User: I have a target and a starting nanobody, and I want to learn what makes the binder better. The target is a condensation domain-containing protein from Gammaproteobacteria, possibly one domain of a longer chain: LTPVQHAYLTGRMPGQTLGGVGCHLYQEFEGHCLTASQLEQAITTLLQRHPMLHIAFRPDGQQVWLPQPYWNGVTVHDLRHNDAESRQAYLDALRQRLSHRLLRVEIGETFDFQLTLLPDNRHRLHVNIDLLIIDASSFTLFFDELNALLAGESLPAI
The starting nanobody: QVQLVESGGGSAQPGGSLRLSCAVSGSYYRLNDMGWFRQAPGKQRELVARIEIFGGSTNYADSVKGRFTISRDNGWNTVYLQSNSLKPEDSAVYYCNVEDEDSRRREVYNYWGQGTQVTVSS

This is the structural model for those sequences.
Amino acid sequence: LTPVQHAYLTGRMPGQTLGGVGCHLYQEFEGHCLTASQLEQAITTLLQRHPMLHIAFRPDGQQVWLPQPYWNGVTVHDLRHNDAESRQAYLDALRQRLSHRLLRVEIGETFDFQLTLLPDNRHRLHVNIDLLIIDASSFTLFFDELNALLAGESLPAI
Amino acid sequence: QVQLVESGGGSAQPGGSLRLSCAVSGSYYRLNDMGWFRQAPGKQRELVARIEIFGGSTNYADSVKGRFTISRDNGWNTVYLQSNSLKPEDSAVYYCNVEDEDSRRREVYNYWGQGTQVTVSS
Repeated sequence: LTPVQHAYLTGRMPGQTLGGVGCHLYQEFEGHCLTASQLEQAITTLLQRHPMLHIAFRPDGQQVWLPQPYWNGVTVHDLRHNDAESRQAYLDALRQRLSHRLLRVEIGETFDFQLTLLPDNRHRLHVNIDLLIIDASSFTLFFDELNALLAGESLPAI
Repeated sequence: QVQLVESGGGSAQPGGSLRLSCAVSGSYYRLNDMGWFRQAPGKQRELVARIEIFGGSTNYADSVKGRFTISRDNGWNTVYLQSNSLKPEDSAVYYCNVEDEDSRRREVYNYWGQGTQVTVSS
């Protein structure tokens, strides 16, 4: 870990003085007609391009490379048949849950993608990414690449 | 399909207690998170309490922390909300929400109960 990453990781662990607050990015994206299969294929491609997505962070500051990234696919919430009041209440609660969670970086959970299916082929994409593995410009690059893959484009060689 | 039966609502005095139950029946893949939401007249429906079935994590709205306890029975198909120290502000229709997860596809289906009224006299 760099000194900055080490200080951040220490602040996350339970029992640290003035610690226990995680710093991660949570973003929602809305759109039409995105499927979990398309998203999973695009993310799988991005996992091969971004080595930081393979790392777990031990409490003592060691980085551990995972031969398989800790990622079990996209979680899909099917709200297409819920009424509007139920959908909104669920989405509000989901936002609170995801925006305030601590990712389990010690087992390699440094990102998470969830997709909510809504009526009329609408969707909401929920993204968590931990700041241990991404800064603002890397975040922009990641999502530019994601959008390109979802549009059917090829990505430049690394 | 999952079917939900809520019970235990009714009237209470301030400081009283009620125990809400939500029984899950029918055909499902794997029950996951379960929770209680409430909606007072003219208000948006809001989360009250949530329990993660596998893992045991719970989450509470700030307005009920220390007074309400969510739990489940050992049979995995009933969730409870023990509502103590009730206040008039707790008056609402309480709805059960249950997640049924098809783990092969990581798809979560959301089921809602019909609601049970809780009325705390002012």
How does it sit on the target?

Advisor: Numbering simply runs along each chain, not by an antibody scheme. In the modelled complex, the nanobody covers a patch made of a target helix (E85 to R97), a strand (T75 to D78) and nearby loops (N72 to V74, L79, N82).

Binder CDR3 does much of the work. V108 pairs backbone to backbone with target V76 and D78, and R106 does so with V76, while its side chain reaches N72, G73 and T75. Y109 lies against D78, and N110 touches L79 and Y90. On the helix side, binder D33 and E99 form salt bridges with target R97, while binder R50 sits close to R97 with the same charge. Framework residues F37, Q39, R45, L47 and W112 cover E85, S86, A89, Y90 and A93.

The structures are computed, and so is every verdict on binding: each rests on how a structure prediction model rated the interface, not on a measurement.

User: Start with CDR1. Is the D to I mutant at position 33 a stronger binder?

Advisor: No, it's predicted to be a much weaker binder. In the baseline, D33 forms a salt bridge with target R97. Isoleucine has no charge to offer that arginine, which probably contributes to the drop. The model finds no placement for this mutant that it trusts, so there are no new contacts to read. The baseline stays as it was.

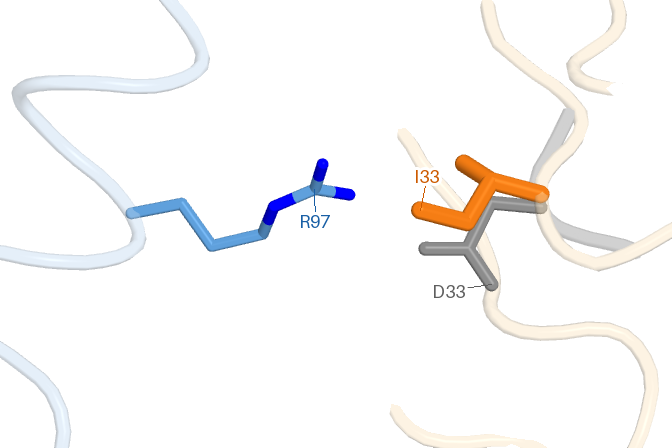
Close-up of D33I laid onto the earlier design's pose, with the old side chain in gray, the new one in orange and target R97 in blue. These views use one predicted model apiece and draw its polar contacts as dashes; the text goes by what most predictions agree on, which may be fewer bonds.

User: Now CDR3. If Y to N at position 109 were the only difference from the baseline, would binding remain the same?

Advisor: No, the prediction is a large decrease. Y109 lies against target D78 in the baseline. Asparagine is smaller and has no aromatic ring, so it likely covers this spot less well. Again the model can't place the mutant reliably, so the starting design remains the baseline.

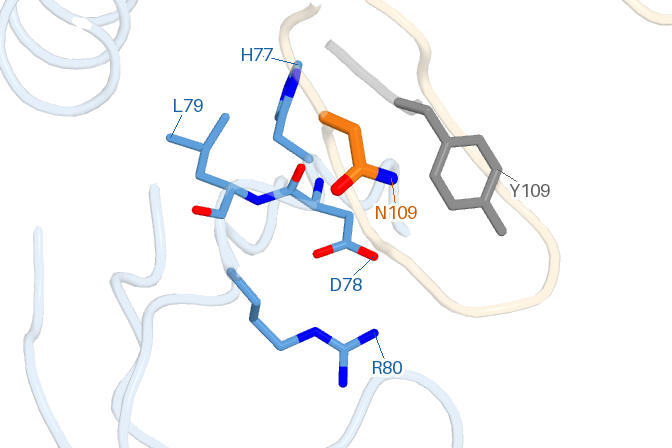
Close-up of Y109N laid onto the earlier design's pose, with target H77, D78, L79 and R80.

User: Judge the double mutant with N to S at position 97 and E to G at position 107, both in CDR3: does binding to the target drop?

Advisor: Yes, it drops sharply in the predictions. Neither original residue does much at the interface: N97 only grazes target Y90, and E107 only grazes V76. Lost contacts therefore explain little. Glycine makes a backbone more flexible, which may disturb the loop, but the two swaps come together and can't be separated. The mutant has no dependable pose, and the baseline doesn't change.

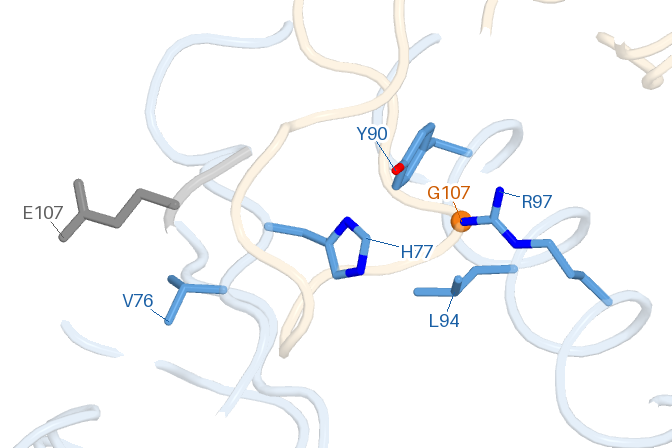
Close-up of E107G laid onto the earlier design's pose, with target V76, H77, Y90, L94 and R97.

User: What about F to A at position 54, in CDR2? Should that mutant be considered a downgrade from the baseline?

Advisor: No, an upgrade, by prediction. F54 has no lasting contact with the target, and neither does A54, although the nanobody's pose shifts. One possible reason is that the swap removes a large, greasy side chain that had no partner on the target. The contacts themselves don't account for the gain. F54A is carried forward into the new baseline.

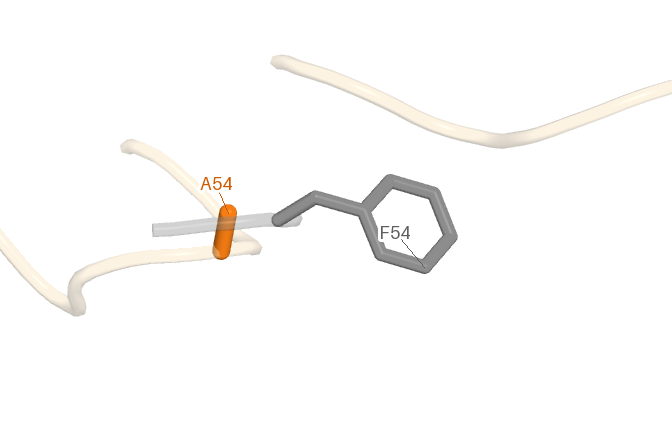
Close-up of F54A, where no target residue is close enough to be drawn.

User: With F54A in place, is D to I at position 33 something I'd regret ordering, binding-wise?

Advisor: Probably; binding is predicted to get much worse. As in the first mutant, the swap removes a negative charge that pairs with target R97 and puts a greasy side chain there instead. No believable pose comes out of the model here either. D33 stays, and so does the baseline.

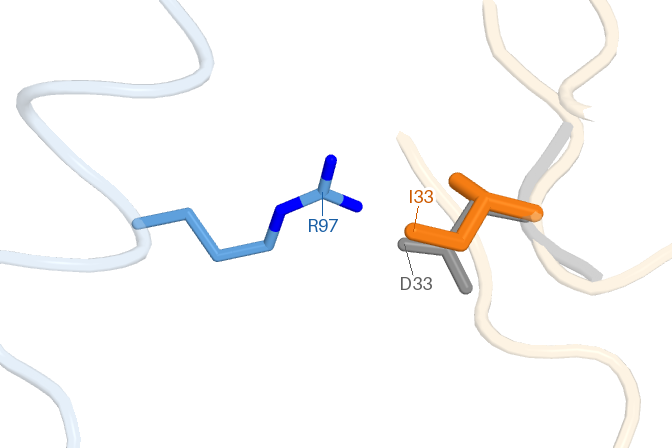
Close-up of D33I laid onto the pose of the design carrying F54A, with target R97.

User: Back to CDR3. Is the N to V mutant at position 110 a stronger binder?

Advisor: Yes, stronger, according to the model. N110 already rests against target L79 and Y90. V110 keeps both contacts, and its backbone adds a hydrogen bond to N82. Valine is also greasier than asparagine, which probably suits L79 and the ring of Y90 better. N110V joins F54A in the baseline.

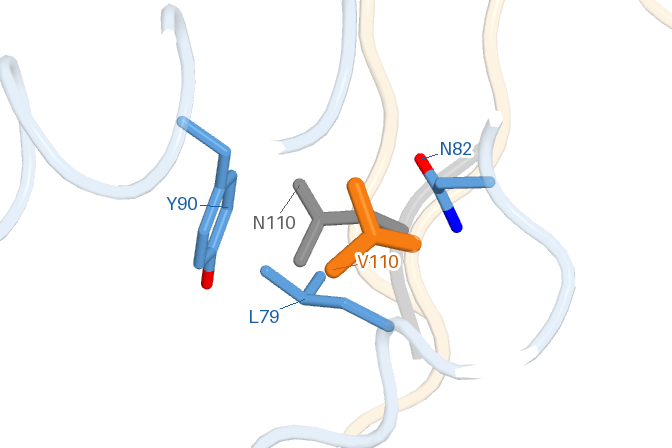
Close-up of N110V, with target L79, N82 and Y90.

User: On this newer baseline, if D to I at position 33 were the only difference, would binding remain the same?

Advisor: Yes, it's predicted to remain about the same. The salt bridge with target R97 is gone and I33 only brushes that residue, while binder V108 now touches H77. So the same swap that looks costly on two earlier baselines looks neutral here. The contacts don't show why. With no gain, the baseline keeps D33.

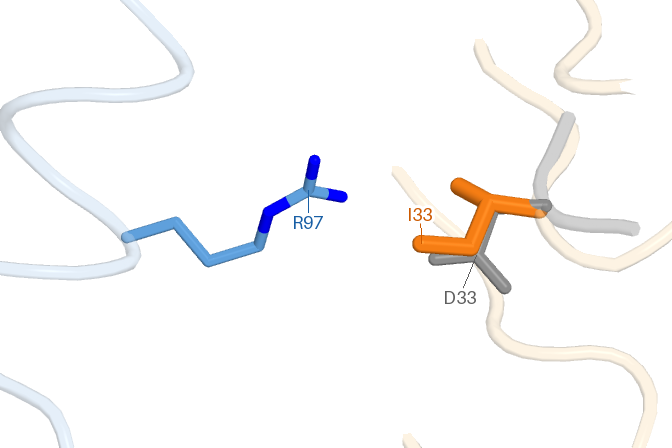
Close-up of D33I in the design carrying F54A and N110V, with target R97.

User: Judge the E to D mutant at position 99, in CDR3: does binding to the target drop?

Advisor: No, it holds about steady in the model. E99 forms a salt bridge with target R97, and it also touches and hydrogen-bonds Y90. D99 keeps both links to Y90 but loses the salt bridge. The charge is the same, but aspartate is one carbon shorter, which may be why it no longer pairs with R97. The baseline keeps E99.

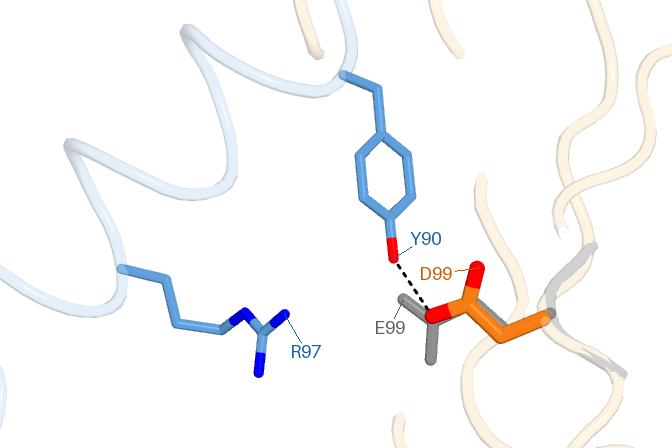
Close-up of E99D, with target Y90 and R97.

User: Should the V to H mutant at position 110 be considered a downgrade from the baseline?

Advisor: Yes, a steep downgrade by prediction. On paper, H110 does more than V110: it keeps L79, Y90 and the backbone hydrogen bond to N82, and it adds contact and a hydrogen bond with target H77. The extra contacts don't rescue it. Histidine is bulkier and more polar than valine, so it may fit this greasy spot poorly. V110 stays in the baseline.

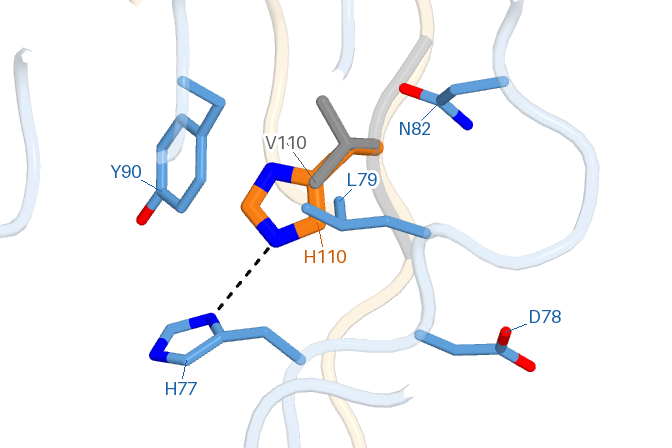
Close-up of V110H, with target H77, D78, L79, N82 and Y90.

User: Is V to G at position 110 something I'd regret ordering, binding-wise?

Advisor: Probably; binding is expected to get much worse. G110 has no steady contact with the target, so L79, Y90 and the bond to N82 are all lost. The pose shifts too, and binder R50 comes away from R97. Glycine has no side chain to fill the space valine occupied, which likely matters. The baseline is unchanged.

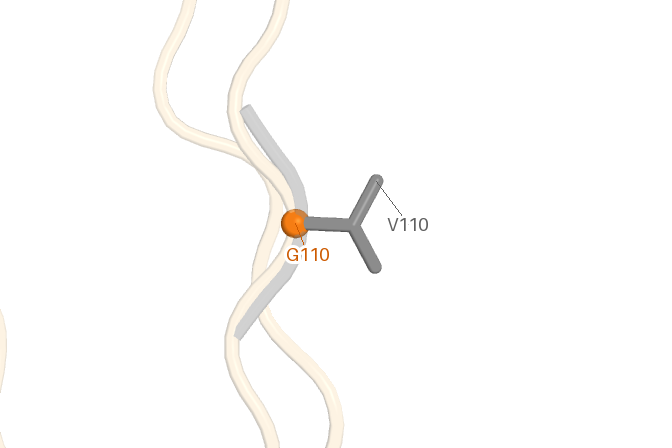
Close-up of V110G, with the old binder laid onto the new pose and no target residue close enough to be drawn.

User: Is the double mutant with R to F at position 50, in CDR2, and V to L at position 110 a stronger binder?

Advisor: No, it's a weaker binder in the predictions. F50 still lies against target R97 and removes the like charge beside it. L110 keeps V110's contacts with L79 and Y90 and its backbone bond to N82. The listed contacts therefore don't explain the loss, and the pair doesn't show which swap is responsible. Neither is carried forward.

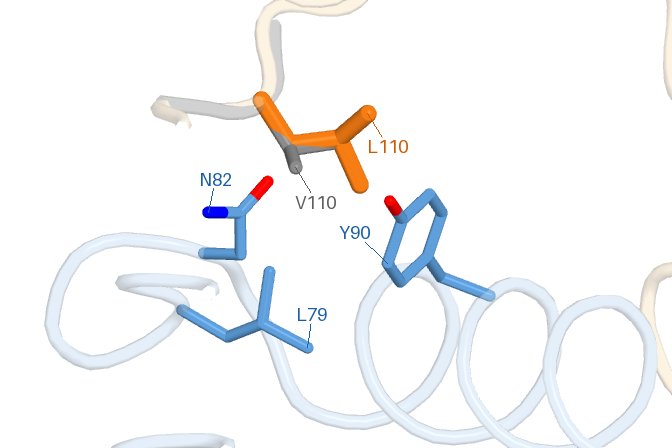
Close-up of V110L, with target L79, N82 and Y90.

User: If E to T at position 107 and Y to F at position 109 were the only differences from the baseline, would binding remain the same?

Advisor: No, it's predicted to increase. T107 still touches target V76, and F109 still lies against D78. Phenylalanine keeps the aromatic ring that asparagine lacked at 109. Elsewhere, D33 loses its salt bridge with R97 and E99 loses its packing against Y90, so the contacts don't explain the gain, and credit can't be split between the swaps. Both enter the baseline, beside F54A and N110V.

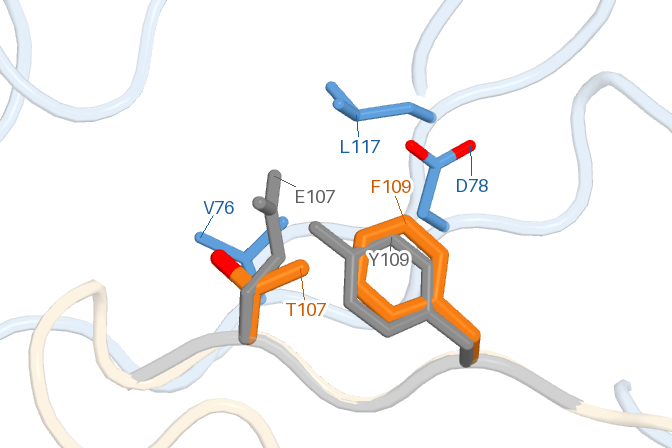
Close-up of E107T and Y109F, with target V76, D78 and L117.

User: Judge the V to N mutant at position 108, in the middle of CDR3: does binding to the target drop?

Advisor: No, it holds roughly steady by prediction. V108 meets target V76 and D78 through backbone hydrogen bonds, and N108 keeps them. Since those bonds don't use the side chain, the swap probably matters little. Elsewhere, E99 loses its salt bridge with R97, while R45 gains a backbone hydrogen bond to E85. V108 stays in the baseline.

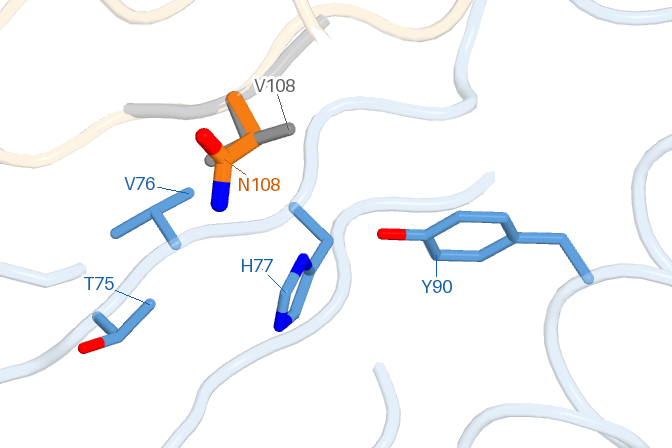
Close-up of V108N, with target T75, V76, H77 and Y90.

User: Should the double mutant with R to Y at position 50 and V to I at position 108 be considered a downgrade from the baseline?

Advisor: No, essentially a lateral move in the model. Y50 still lies against target R97 without putting a second positive charge there, and D33 regains its salt bridge with R97. I108 keeps the backbone pairing with V76 and D78. These changes look favorable, yet no overall gain is predicted. The baseline keeps R50 and V108.

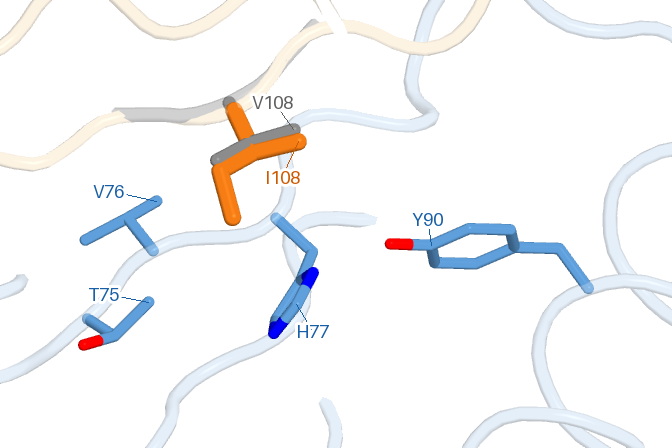
Close-up of V108I, with target T75, V76, H77 and Y90.

User: Is V to L at position 108 something I'd regret ordering, binding-wise?

Advisor: Not really; binding is predicted to be about unchanged. L108 keeps the backbone bonds to target V76 and D78, though E99 loses its salt bridge with R97. It fits the idea that the backbone matters more than the side chain here. The baseline stands.

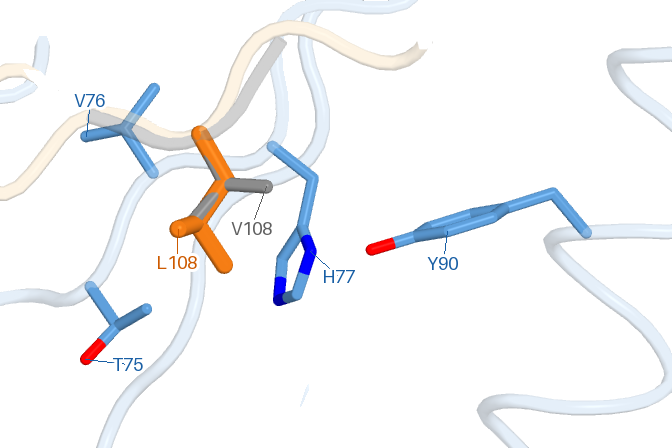
Close-up of V108L, with target T75, V76, H77 and Y90.

User: Is the double mutant with E to Q at position 99 and V to Y at position 110 a stronger binder?

Advisor: No, it's predicted to be a far weaker one. Q99 has no steady contact, so the salt bridge with target R97 and the hydrogen bond to Y90 both go; glutamine carries no charge to pair with R97. Y110 keeps V110's contacts and adds H77, plus a hydrogen bond to Y90. R50 also loses its contact with R97. Either swap could be to blame, so the baseline keeps E99 and V110.

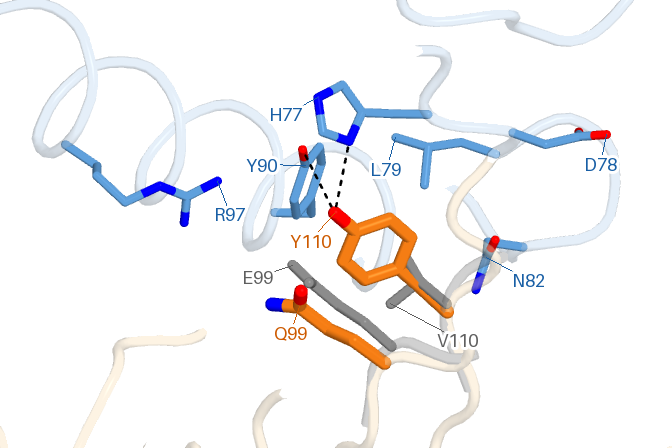
Close-up of V110Y and E99Q, with target H77, D78, L79, N82, Y90 and R97.

User: If R to Q at position 106, in CDR3, were the only difference from the baseline, would binding remain the same?

Advisor: Yes, about the same, by prediction. R106 reaches the backbone of target N72, G73 and V74 and hydrogen-bonds T75. The shorter, uncharged Q106 keeps only the bond to N72's backbone and contact with G73. Its own backbone still pairs with V76, which may help it hold on. The baseline keeps R106.

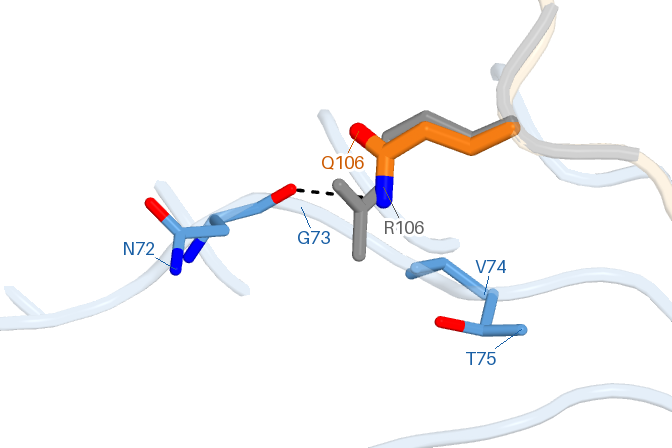
Close-up of R106Q, with target N72, G73, V74 and T75.

User: So which design comes out on top, and what does this target want from a binder?

Advisor: The overall best carries F54A, E107T, Y109F and N110V, and is predicted to bind far better than the start: QVQLVESGGGSAQPGGSLRLSCAVSGSYYRLNDMGWFRQAPGKQRELVARIEIAGGSTNYADSVKGRFTISRDNGWNTVYLQSNSLKPEDSAVYYCNVEDEDSRRRTVFVYWGQGTQVTVSS

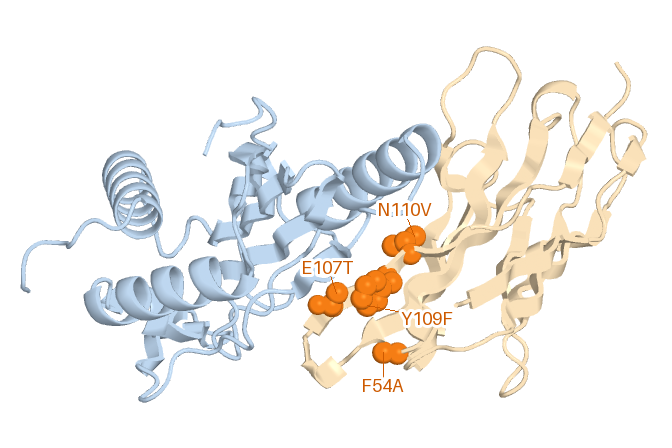
The whole final complex, with the target in pale blue, the binder in pale orange and the side chains that differ from the start as orange spheres.

Here is what the predictions favor, position by position.

At 110, use a compact, greasy side chain against target L79 and Y90. Valine beats asparagine, while glycine and histidine each fall far behind. Leucine and tyrosine were tried only alongside other swaps, and both pairs lose.

At 109, keep an aromatic ring against D78. Asparagine does badly, and phenylalanine does well, though only together with E107T.

At 108, the backbone pairing with V76 and D78 seems to count most, since asparagine and leucine do about as well as valine, as does isoleucine alongside R50Y. At 106, arginine makes more contacts, but glutamine is predicted to match it.

Near R97, a negative charge at 99 is a sensible default. Aspartate is tolerated there, and glutamine appears only in a losing pair. D33 depends on context: replacing it is costly on two baselines and neutral on a third. Position 50 remains unsettled.

At 54, avoid a large greasy side chain with no partner; alanine is favored. And don't simply count contacts: V110H gains some and still falls far behind.